The target was a zincin-like metallopeptidase domain-containing protein from Sphingomonas.

Target sequence: LDQIDGLPAYYYPVPAPPEPRIESRHRAAIDAFFGGLPATVRHGGDQAFYSPIGDYIQLPQRGAFRSDDHYASTLAHEYVHYSGAPQRLNREFGKKFGDNAYAFEELVACIGQCLVCADLNLPGELHDNHASYVDHWLKILKGDSSAIIKAAAKAEQAVTWLHNAAAGGAPEIDQPEALAA

Starting minibinder sequence: MSFFEAFVEYAEENLSDSSGADLIEEAKEALEEGDEERLSEALFEFLEESQMGLDLLMTAAYKKRNQ

A model of the two together, with the target as the first chain:
Amino acid sequence: LDQIDGLPAYYYPVPAPPEPRIESRHRAAIDAFFGGLPATVRHGGDQAFYSPIGDYIQLPQRGAFRSDDHYASTLAHEYVHYSGAPQRLNREFGKKFGDNAYAFEELVACIGQCLVCADLNLPGELHDNHASYVDHWLKILKGDSSAIIKAAAKAEQAVTWLHNAAAGGAPEIDQPEALAA
Amino acid sequence: MSFFEAFVEYAEENLSDSSGADLIEEAKEALEEGDEERLSEALFEFLEESQMGLDLLMTAAYKKRNQ
């Protein structure tokens, strides 16, 4: 975990589900959007994160989420981080959990998550504990008055990148040919 | 059609407090002038005082995307 060469993973809290799962009216849109995206997404454990070193996303199994909407919202957050890797948008990832670059990247991901959720018509109440999470990162960035506008600009770039990566399905509905099938 | 235009509009609609109103008015002026540093300062202070940050960000995203 504290490996000398390791960058910290970008975790996002997943609250325990208090109720049986709720079916999502947005399942088709969720599946179309994320199904077009290229990251390795692993399912297991009780933590959601993006690993910059391994370049993969991990989430708990879908049943650990209160709803498909909560799953999608969490996945969107980690996909924003994914878009920032050096081979993609090349944002600055933090070197230690909670440093300024880490906090800035989390603010980017929180804003981008909101933009993706809006694009998928997900309800705003999904993020019951998210307000305290955002406030935490804003407090770390208190000495940088430009943080909000810089993070919003990066979030818009990230969400544009995600739509372009997924766009083969949405605007053109251009399914990859299954020649080997 | 700017994410910040949607943010300022939503905050203005939901704000009656004079101190928050001053910050939003400052953000509006900065937005009209293209003064990004001034805009960011006003919005940062507003979010810090309002304790509404995520709700405002989420609602602004919806306004931007529904244009």
């Amino acid at each position: 975990l504290d490996q000398i060469d390791g960058l910290p993973a970008y975790y996002y809290p997943v609250p325990a589900p208090p109720e049986p799962r709720i079916e999502s009216r947005h399942r088709a849109a969720i599946d179309a959007f994320f199904g077009g995206l290229p990251a390795t997404v692993r399912h297991g454990g009780d933590q959601a994160f993006y690993s910059p070193i391994g370049d993969y996303i991990q989430l708990p199994q879908r049943g650990a989420f209160r709803s498909d909407d909560h799953y999608a919202s969490t996945l969107a957050h980690e996909y924003v981080h994914y878009s920032g890797a050096p081979q993609r948008l090349n944002r600055e990832f933090g070197k230690k959990f909670g440093d300024n670059a880490y906090a800035f990247e989390e603010l980017v991901a929180c804003i981008g998550q909101c933009l993706v959720c809006a694009d998928l018509n997900l309800p705003g109440e999904l993020h019951d504990n998210h307000a305290s999470y955002v406030d935490h990162w804003l407090k770390i960035l208190k000495g940088d008055s430009s943080a909000i506008i810089k993070a919003a600009a990066k979030a818009e770039q990230a969400v544009t990148w995600l739509h372009n990566a997924a766009a083969g399905g949405a605007p053109e509905i251009d399914q990859p040919e299954a020649l080997a099938a | 059609m700017s994410f910040f235009e949607a943010f300022v509009e939503y905050a203005e609609e939901n704000l009656s407090d004079s101190s928050g109103a001053d910050l939003i008015e400052e953000a509006k002026e900065a937005l009209e002038e293209g003064d990004e540093e001034r805009l960011s300062e006003a919005l940062f202070e507003f979010l810090e005082e309002s304790q509404m940050g995520l709700d405002l960000l989420m609602t602004a995203a919806y306004k931007k995307r529904n244009q």

All structures and binding outcomes described here were predicted by computation, and none came from an assay.

## Step 1: Positions 4 and 41

The first binder edits were phenylalanine 4 to tyrosine and glutamate 41 to arginine. Phe4 had rested against target Ile148, Ile149 and Ala152, and Glu41 against target Ser145. Predicted binding was diminished, so the starting design remained the parent sequence. No reliable pose emerged, but a hydroxyl may have suited that nonpolar patch poorly.

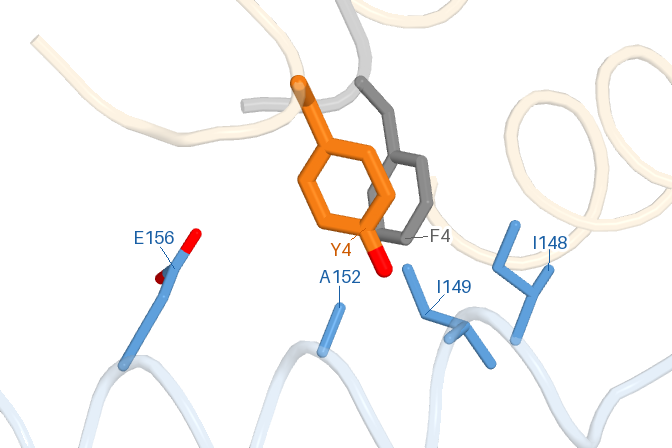
Phenylalanine 4 (gray) to tyrosine (orange), with target Ile148, Ile149 and Ala152 (blue). Only one of the repeated predictions is pictured each time, with dashes for its possible hydrogen bonds; a bond that most other predictions lack is treated as absent in the text.

## Step 2: Positions 54 and 62

Leucine 54 to histidine was paired with tyrosine 62 to arginine. Leu54 had touched target His127, His130, Ala131 and Val134, while Tyr62 met target Ala118 and hydrogen-bonded to the Leu122 backbone. The variant was predicted to bind less tightly and was dropped. Without a dependable pose, neither edit could be singled out.

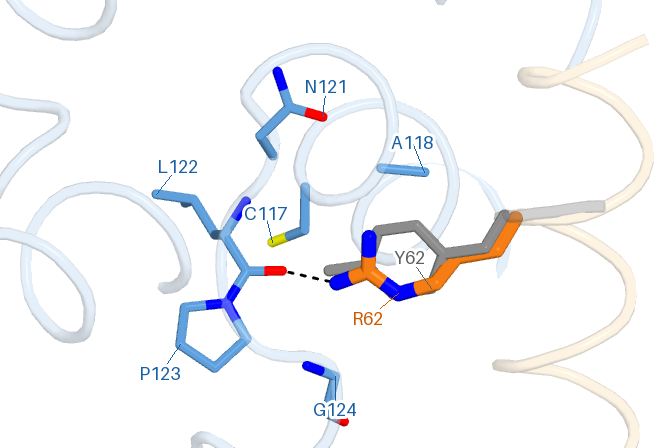
Tyrosine 62 to arginine, beside target Ala118 and Leu122.

## Step 3: Positions 48 and 57

Glutamate 48 to arginine accompanied leucine 57 to phenylalanine. Glu48 had formed a salt bridge with target Lys142, and Leu57 had grazed target Ile111 and Cys114. The pair hindered predicted binding and was discarded. The binder's placement was uncertain, though arginine would plausibly repel the lysine.

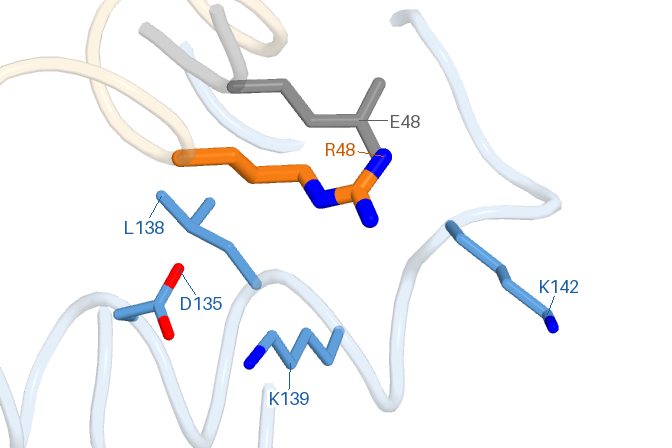
Glutamate 48 to arginine, near target Lys139 and Lys142.

## Step 4: Positions 53, 55 and 58

This step examined glycine 53 to proline, aspartate 55 to glutamate and methionine 58 to tyrosine. Only Met58 had made steady contacts, with target Cys114, Cys117, Gly124 and His127. Computed binding was enhanced, and all three edits entered the parent sequence.

Tyr58 kept those partners, added target Ala118 and Pro123, and hydrogen-bonded to the Leu122 backbone. Pro53 met target Ala131 and Val134, while Glu55 made only slight contact. Tyrosine's broad ring and polar tip probably suited this junction of helix and loop, although its contribution was not isolated.

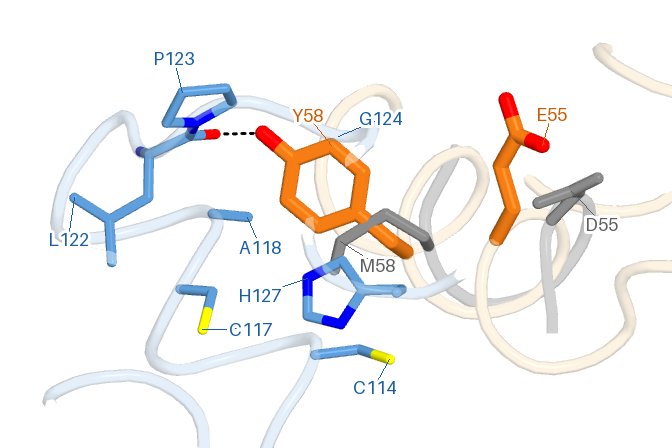
Methionine 58 to tyrosine and aspartate 55 to glutamate, with target Cys114, Leu122 and His127.

## Step 5: Positions 40 and 54

Next came serine 40 to glycine and leucine 54 to glutamate. Ser40 had hydrogen-bonded to the target backbone at Ser145 and Ile148, and Leu54 had lain against target Cys110, Cys114, His127 and Val134. The variant was predicted to bind more tightly and became the parent sequence.

Gly40 only brushed the target, but Glu54 hydrogen-bonded to the backbone of target Ala131 and Val134. A carboxylate can accept bonds from exposed backbone amides, which may have outweighed the lost contacts.

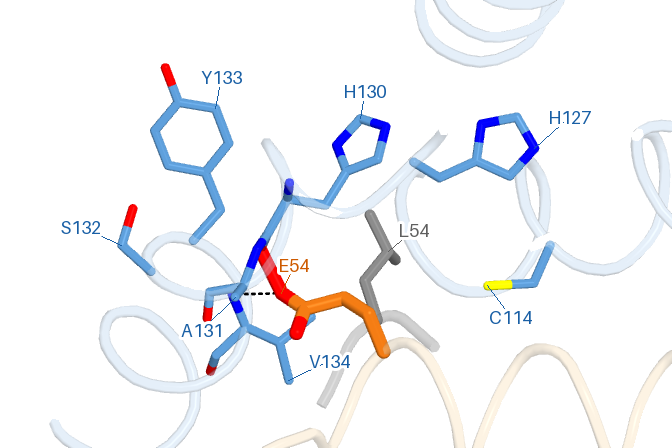
Leucine 54 to glutamate, with target Ala131 and Val134.

## Step 6: Positions 2 and 61

Serine 2 to tryptophan was combined with alanine 61 to histidine. Ser2 had skimmed target Glu156, and Ala61 had sat against target Cys114 and Leu115. The edits greatly hindered modelled binding and were rejected. No pose was convincing; histidine may have been too large to fit against the target helix.

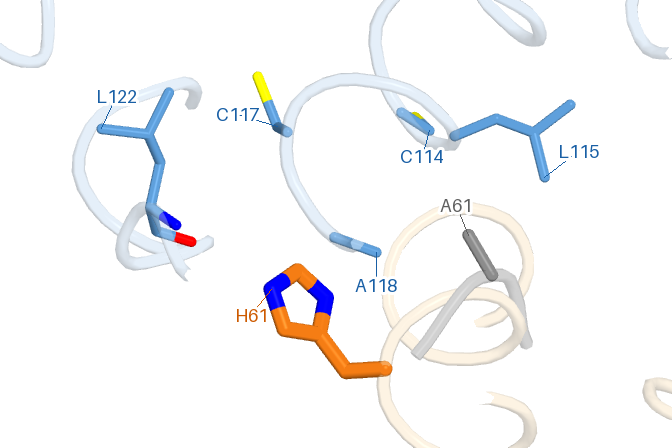
Alanine 61 to histidine, laid onto the earlier pose beside target Cys114 and Leu115.

## Step 7: Positions 36 and 41

Here the edits were glutamate 36 to aspartate and glutamate 41 to lysine. Glu36 had grazed target Ile149, and Glu41 had rested on target Ser145. Predicted binding was enhanced, and both were kept. Asp36 remained peripheral and Lys41 still met Ser145, so local contacts did not explain the gain. Elsewhere, binder Lys64 reached target Glu156.

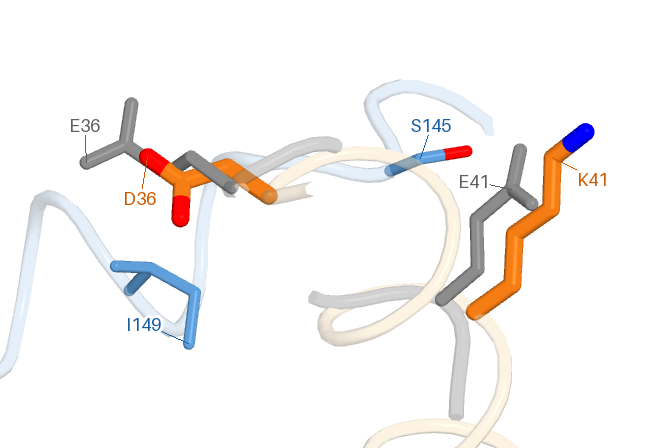
Glutamate 36 to aspartate and glutamate 41 to lysine, with target Ser145 and Ile149.

## Step 8: Positions 41 and 48

Lysine 41 to glutamine and glutamate 48 to aspartate altered the residues touching target Ser145 and Lys142, respectively. The variant was expected to bind less tightly than the parent sequence and was set aside. Gln41 made a backbone hydrogen bond to Ser145, but the shorter Asp48 lost the salt bridge and lay near target Asp135, probably causing repulsion.

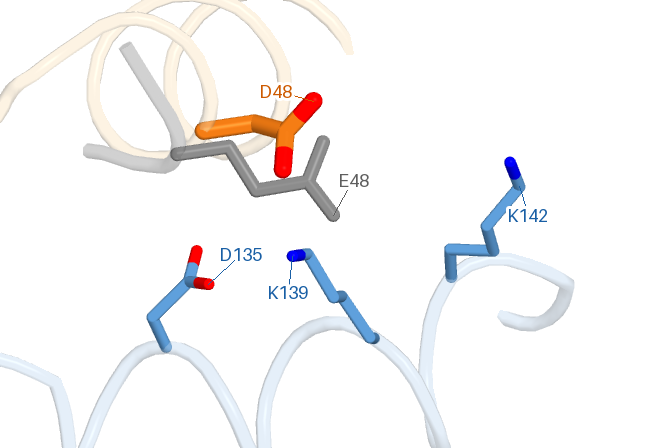
Glutamate 48 to aspartate, with target Asp135 and Lys142.

## Step 9: Positions 43 and 58

Leucine 43 to methionine accompanied tyrosine 58 to proline. Leu43 had touched target Ile148, while Tyr58 spanned target Cys114, Cys117 and the adjoining loop. The pair severely hindered predicted binding and was dropped.

Met43 made no lasting contact, and Pro58 touched only target Cys114 and Leu126, without the hydrogen bond to Leu122. Proline may also have distorted the binder's fourth helix.

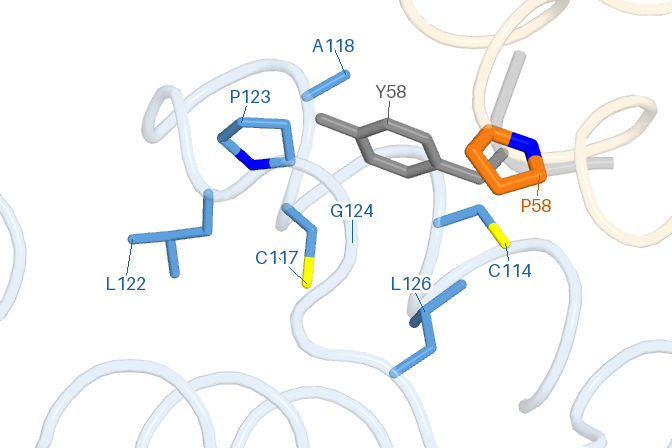
Tyrosine 58 to proline, with target Cys114, Leu122 and Leu126.

## Step 10: Positions 48 and 61

Glutamate 48 to aspartate was examined again, now with alanine 61 to arginine. Glu48 had paired with target Lys142, and Ala61 had faced target Cys114 and Leu115. Computed binding was greatly diminished, and the parent sequence stood.

In a shifted pose, Arg61 reached target Ala118 and Leu122, while binder Tyr58 left target Cys114 and Cys117. Asp48 kept the salt bridge but again approached target Asp135. Arginine's bulk plausibly displaced the binder.

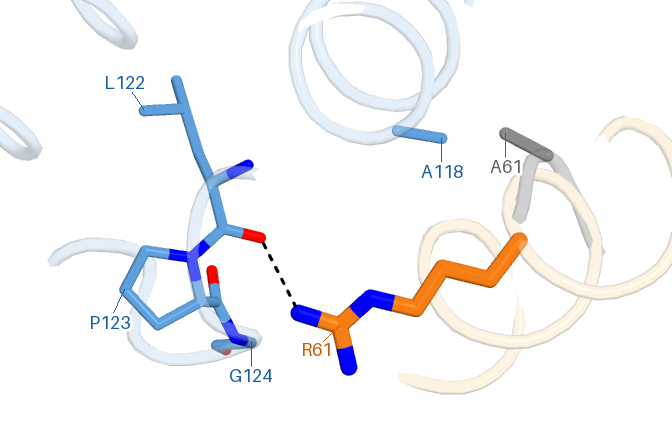
Alanine 61 to arginine near target Ala118 and Leu122, with the old binder laid onto the new pose.

## Step 11: Positions 40 and 54

Glycine 40 to isoleucine came with glutamate 54 to glycine. Gly40 had brushed target Ser145, Ile148 and Ile149, and Glu54 had hydrogen-bonded to the backbone of target Tyr133 and Val134. The variant was predicted to bind far less tightly and was discarded. With no trustworthy pose, crowding at 40 and lost hydrogen bonds at 54 both remained possible causes.

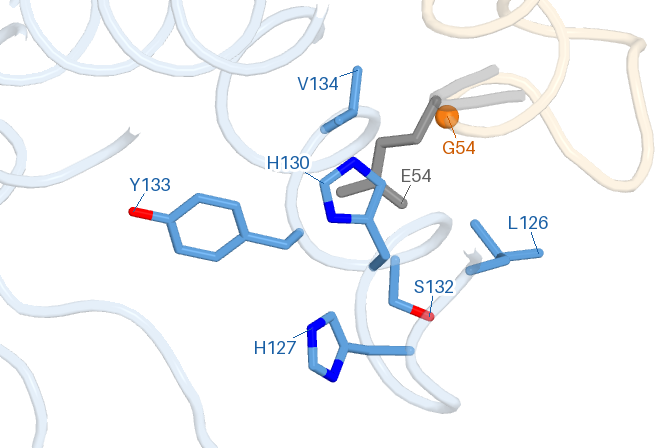
Glutamate 54 to glycine, with target Tyr133 and Val134.

## Step 12: Positions 2, 36 and 54

The edits were serine 2 to tyrosine, aspartate 36 to proline and glutamate 54 to alanine. Ser2 and Asp36 had made glancing contacts, whereas Glu54 held the target backbone. Together the edits strongly hindered modelled binding, and none was kept.

Tyr2 and Pro36 stayed marginal. Ala54 touched target His130 and Val134 without hydrogen bonds, and binder Lys64 lost its salt bridge to target Glu156. Either loss could have mattered.

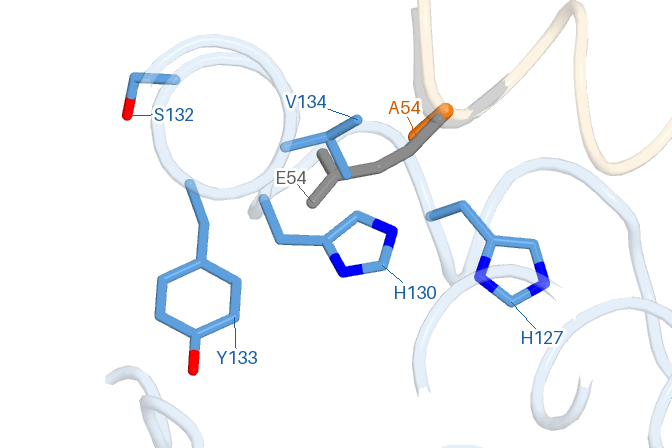
Glutamate 54 to alanine, with target His130 and Val134.

## Step 13: Positions 3, 4 and 40

This step combined phenylalanine 3 to isoleucine, phenylalanine 4 to leucine and glycine 40 to tyrosine. The rings had covered target Ile111, Leu115, Ile148, Ile149 and Ala152, with Gly40 at that patch's edge. Predicted binding was sharply diminished, and the parent sequence was retained. The pose was unresolved, but smaller side chains may have left gaps, or tyrosine may have lacked room.

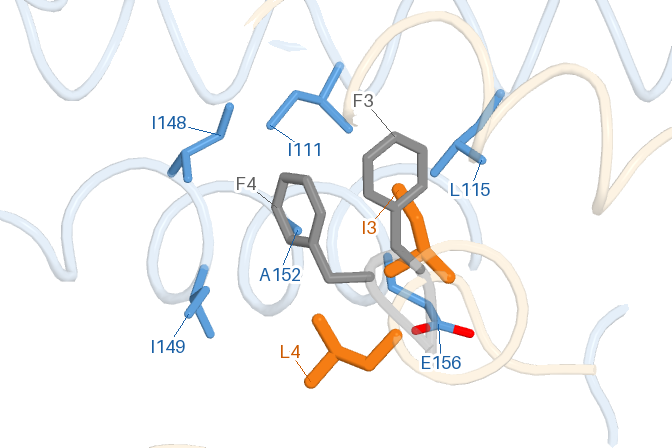
Phenylalanine 3 to isoleucine and phenylalanine 4 to leucine, with target Leu115, Ile148 and Ala152.

## Step 14: Positions 2 and 63

Serine 2 to threonine was paired with lysine 63 to tyrosine. Ser2 had skimmed target Glu156, and Lys63 had no regular target partner. The variant was predicted to bind more tightly and became the parent sequence. Neither new residue gained a contact, so the interface offered no clear explanation.

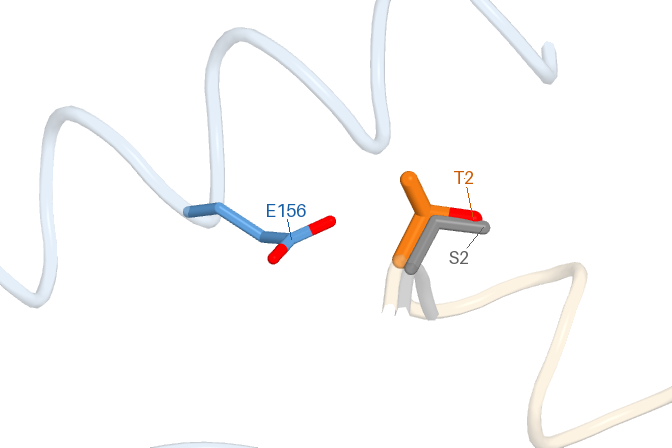
Serine 2 to threonine, beside target Glu156.

## Step 15: Positions 37, 58 and 65

Glutamate 37 to tyrosine accompanied tyrosine 58 to threonine and arginine 65 to histidine. Glu37 had grazed target Ser145 and Ser146. Tyr58 had hydrogen-bonded to target Ser73 and His127, and Arg65 to target Ala118 and Asn121. The combination hindered predicted binding and was rejected.

Tyr37 stayed peripheral, and His65 bonded to target Asp119. Thr58 lost tyrosine's hydrogen bonds and its contact with target Cys114 and Cys117, probably because it was too short.

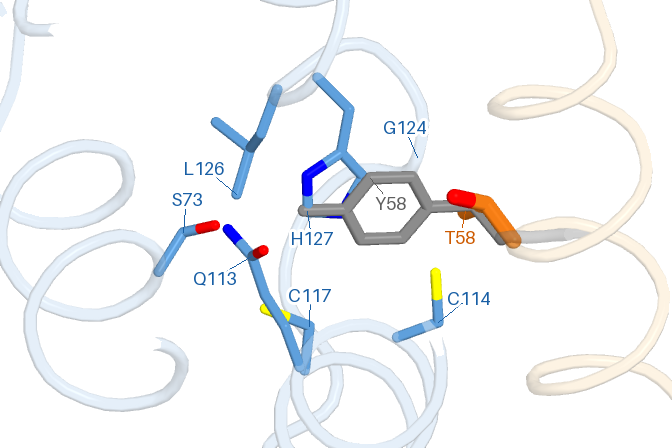
Tyrosine 58 to threonine, with target Ser73, Cys114, Cys117 and His127.

## What the predictions favored

The best design came from step 14 and was predicted to bind far better than the start, with a confidently modelled interface. Its new residues were Thr2, Asp36, Gly40, Lys41, Pro53, Glu54, Glu55, Tyr58 and Tyr63.

Final sequence: MTFFEAFVEYAEENLSDSSGADLIEEAKEALEEGDDERLGKALFEFLEESQMPEELLYTAAYYKRNQ

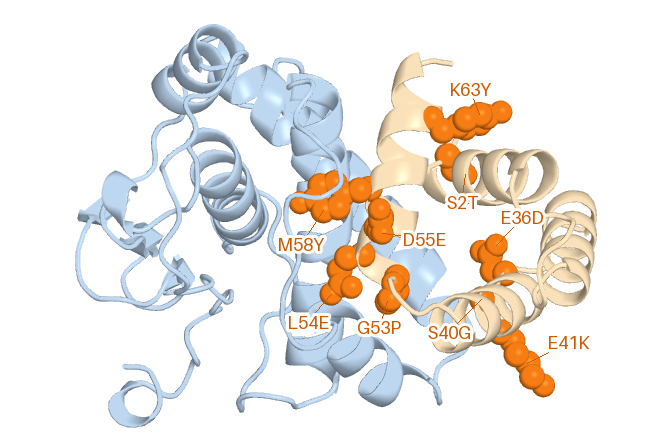
The final complex, with the target pale blue, the binder pale orange and side chains that differ from the start as orange spheres.

Because edits always came in groups, preferences at single positions remained inferences. The predictions favored aromatic binder residues on the target's nonpolar helical surfaces: Phe3 and Phe4 around Leu115, Ile148 and Ala152, and Phe44 against Leu138 and Leu141. Binder Tyr58 and Tyr62 combined packing with hydrogen bonds along the target loop from Leu122 to His127. Long acidic side chains were preferred at binder position 48, facing target Lys142, and position 54, facing the backbone of target Val134.

Variants fared worse in the predictions when they put bulky residues at binder positions 40 or 61, shortened or reversed the charge of Glu48, trimmed Glu54 to alanine or glycine, or removed the interface's aromatic rings.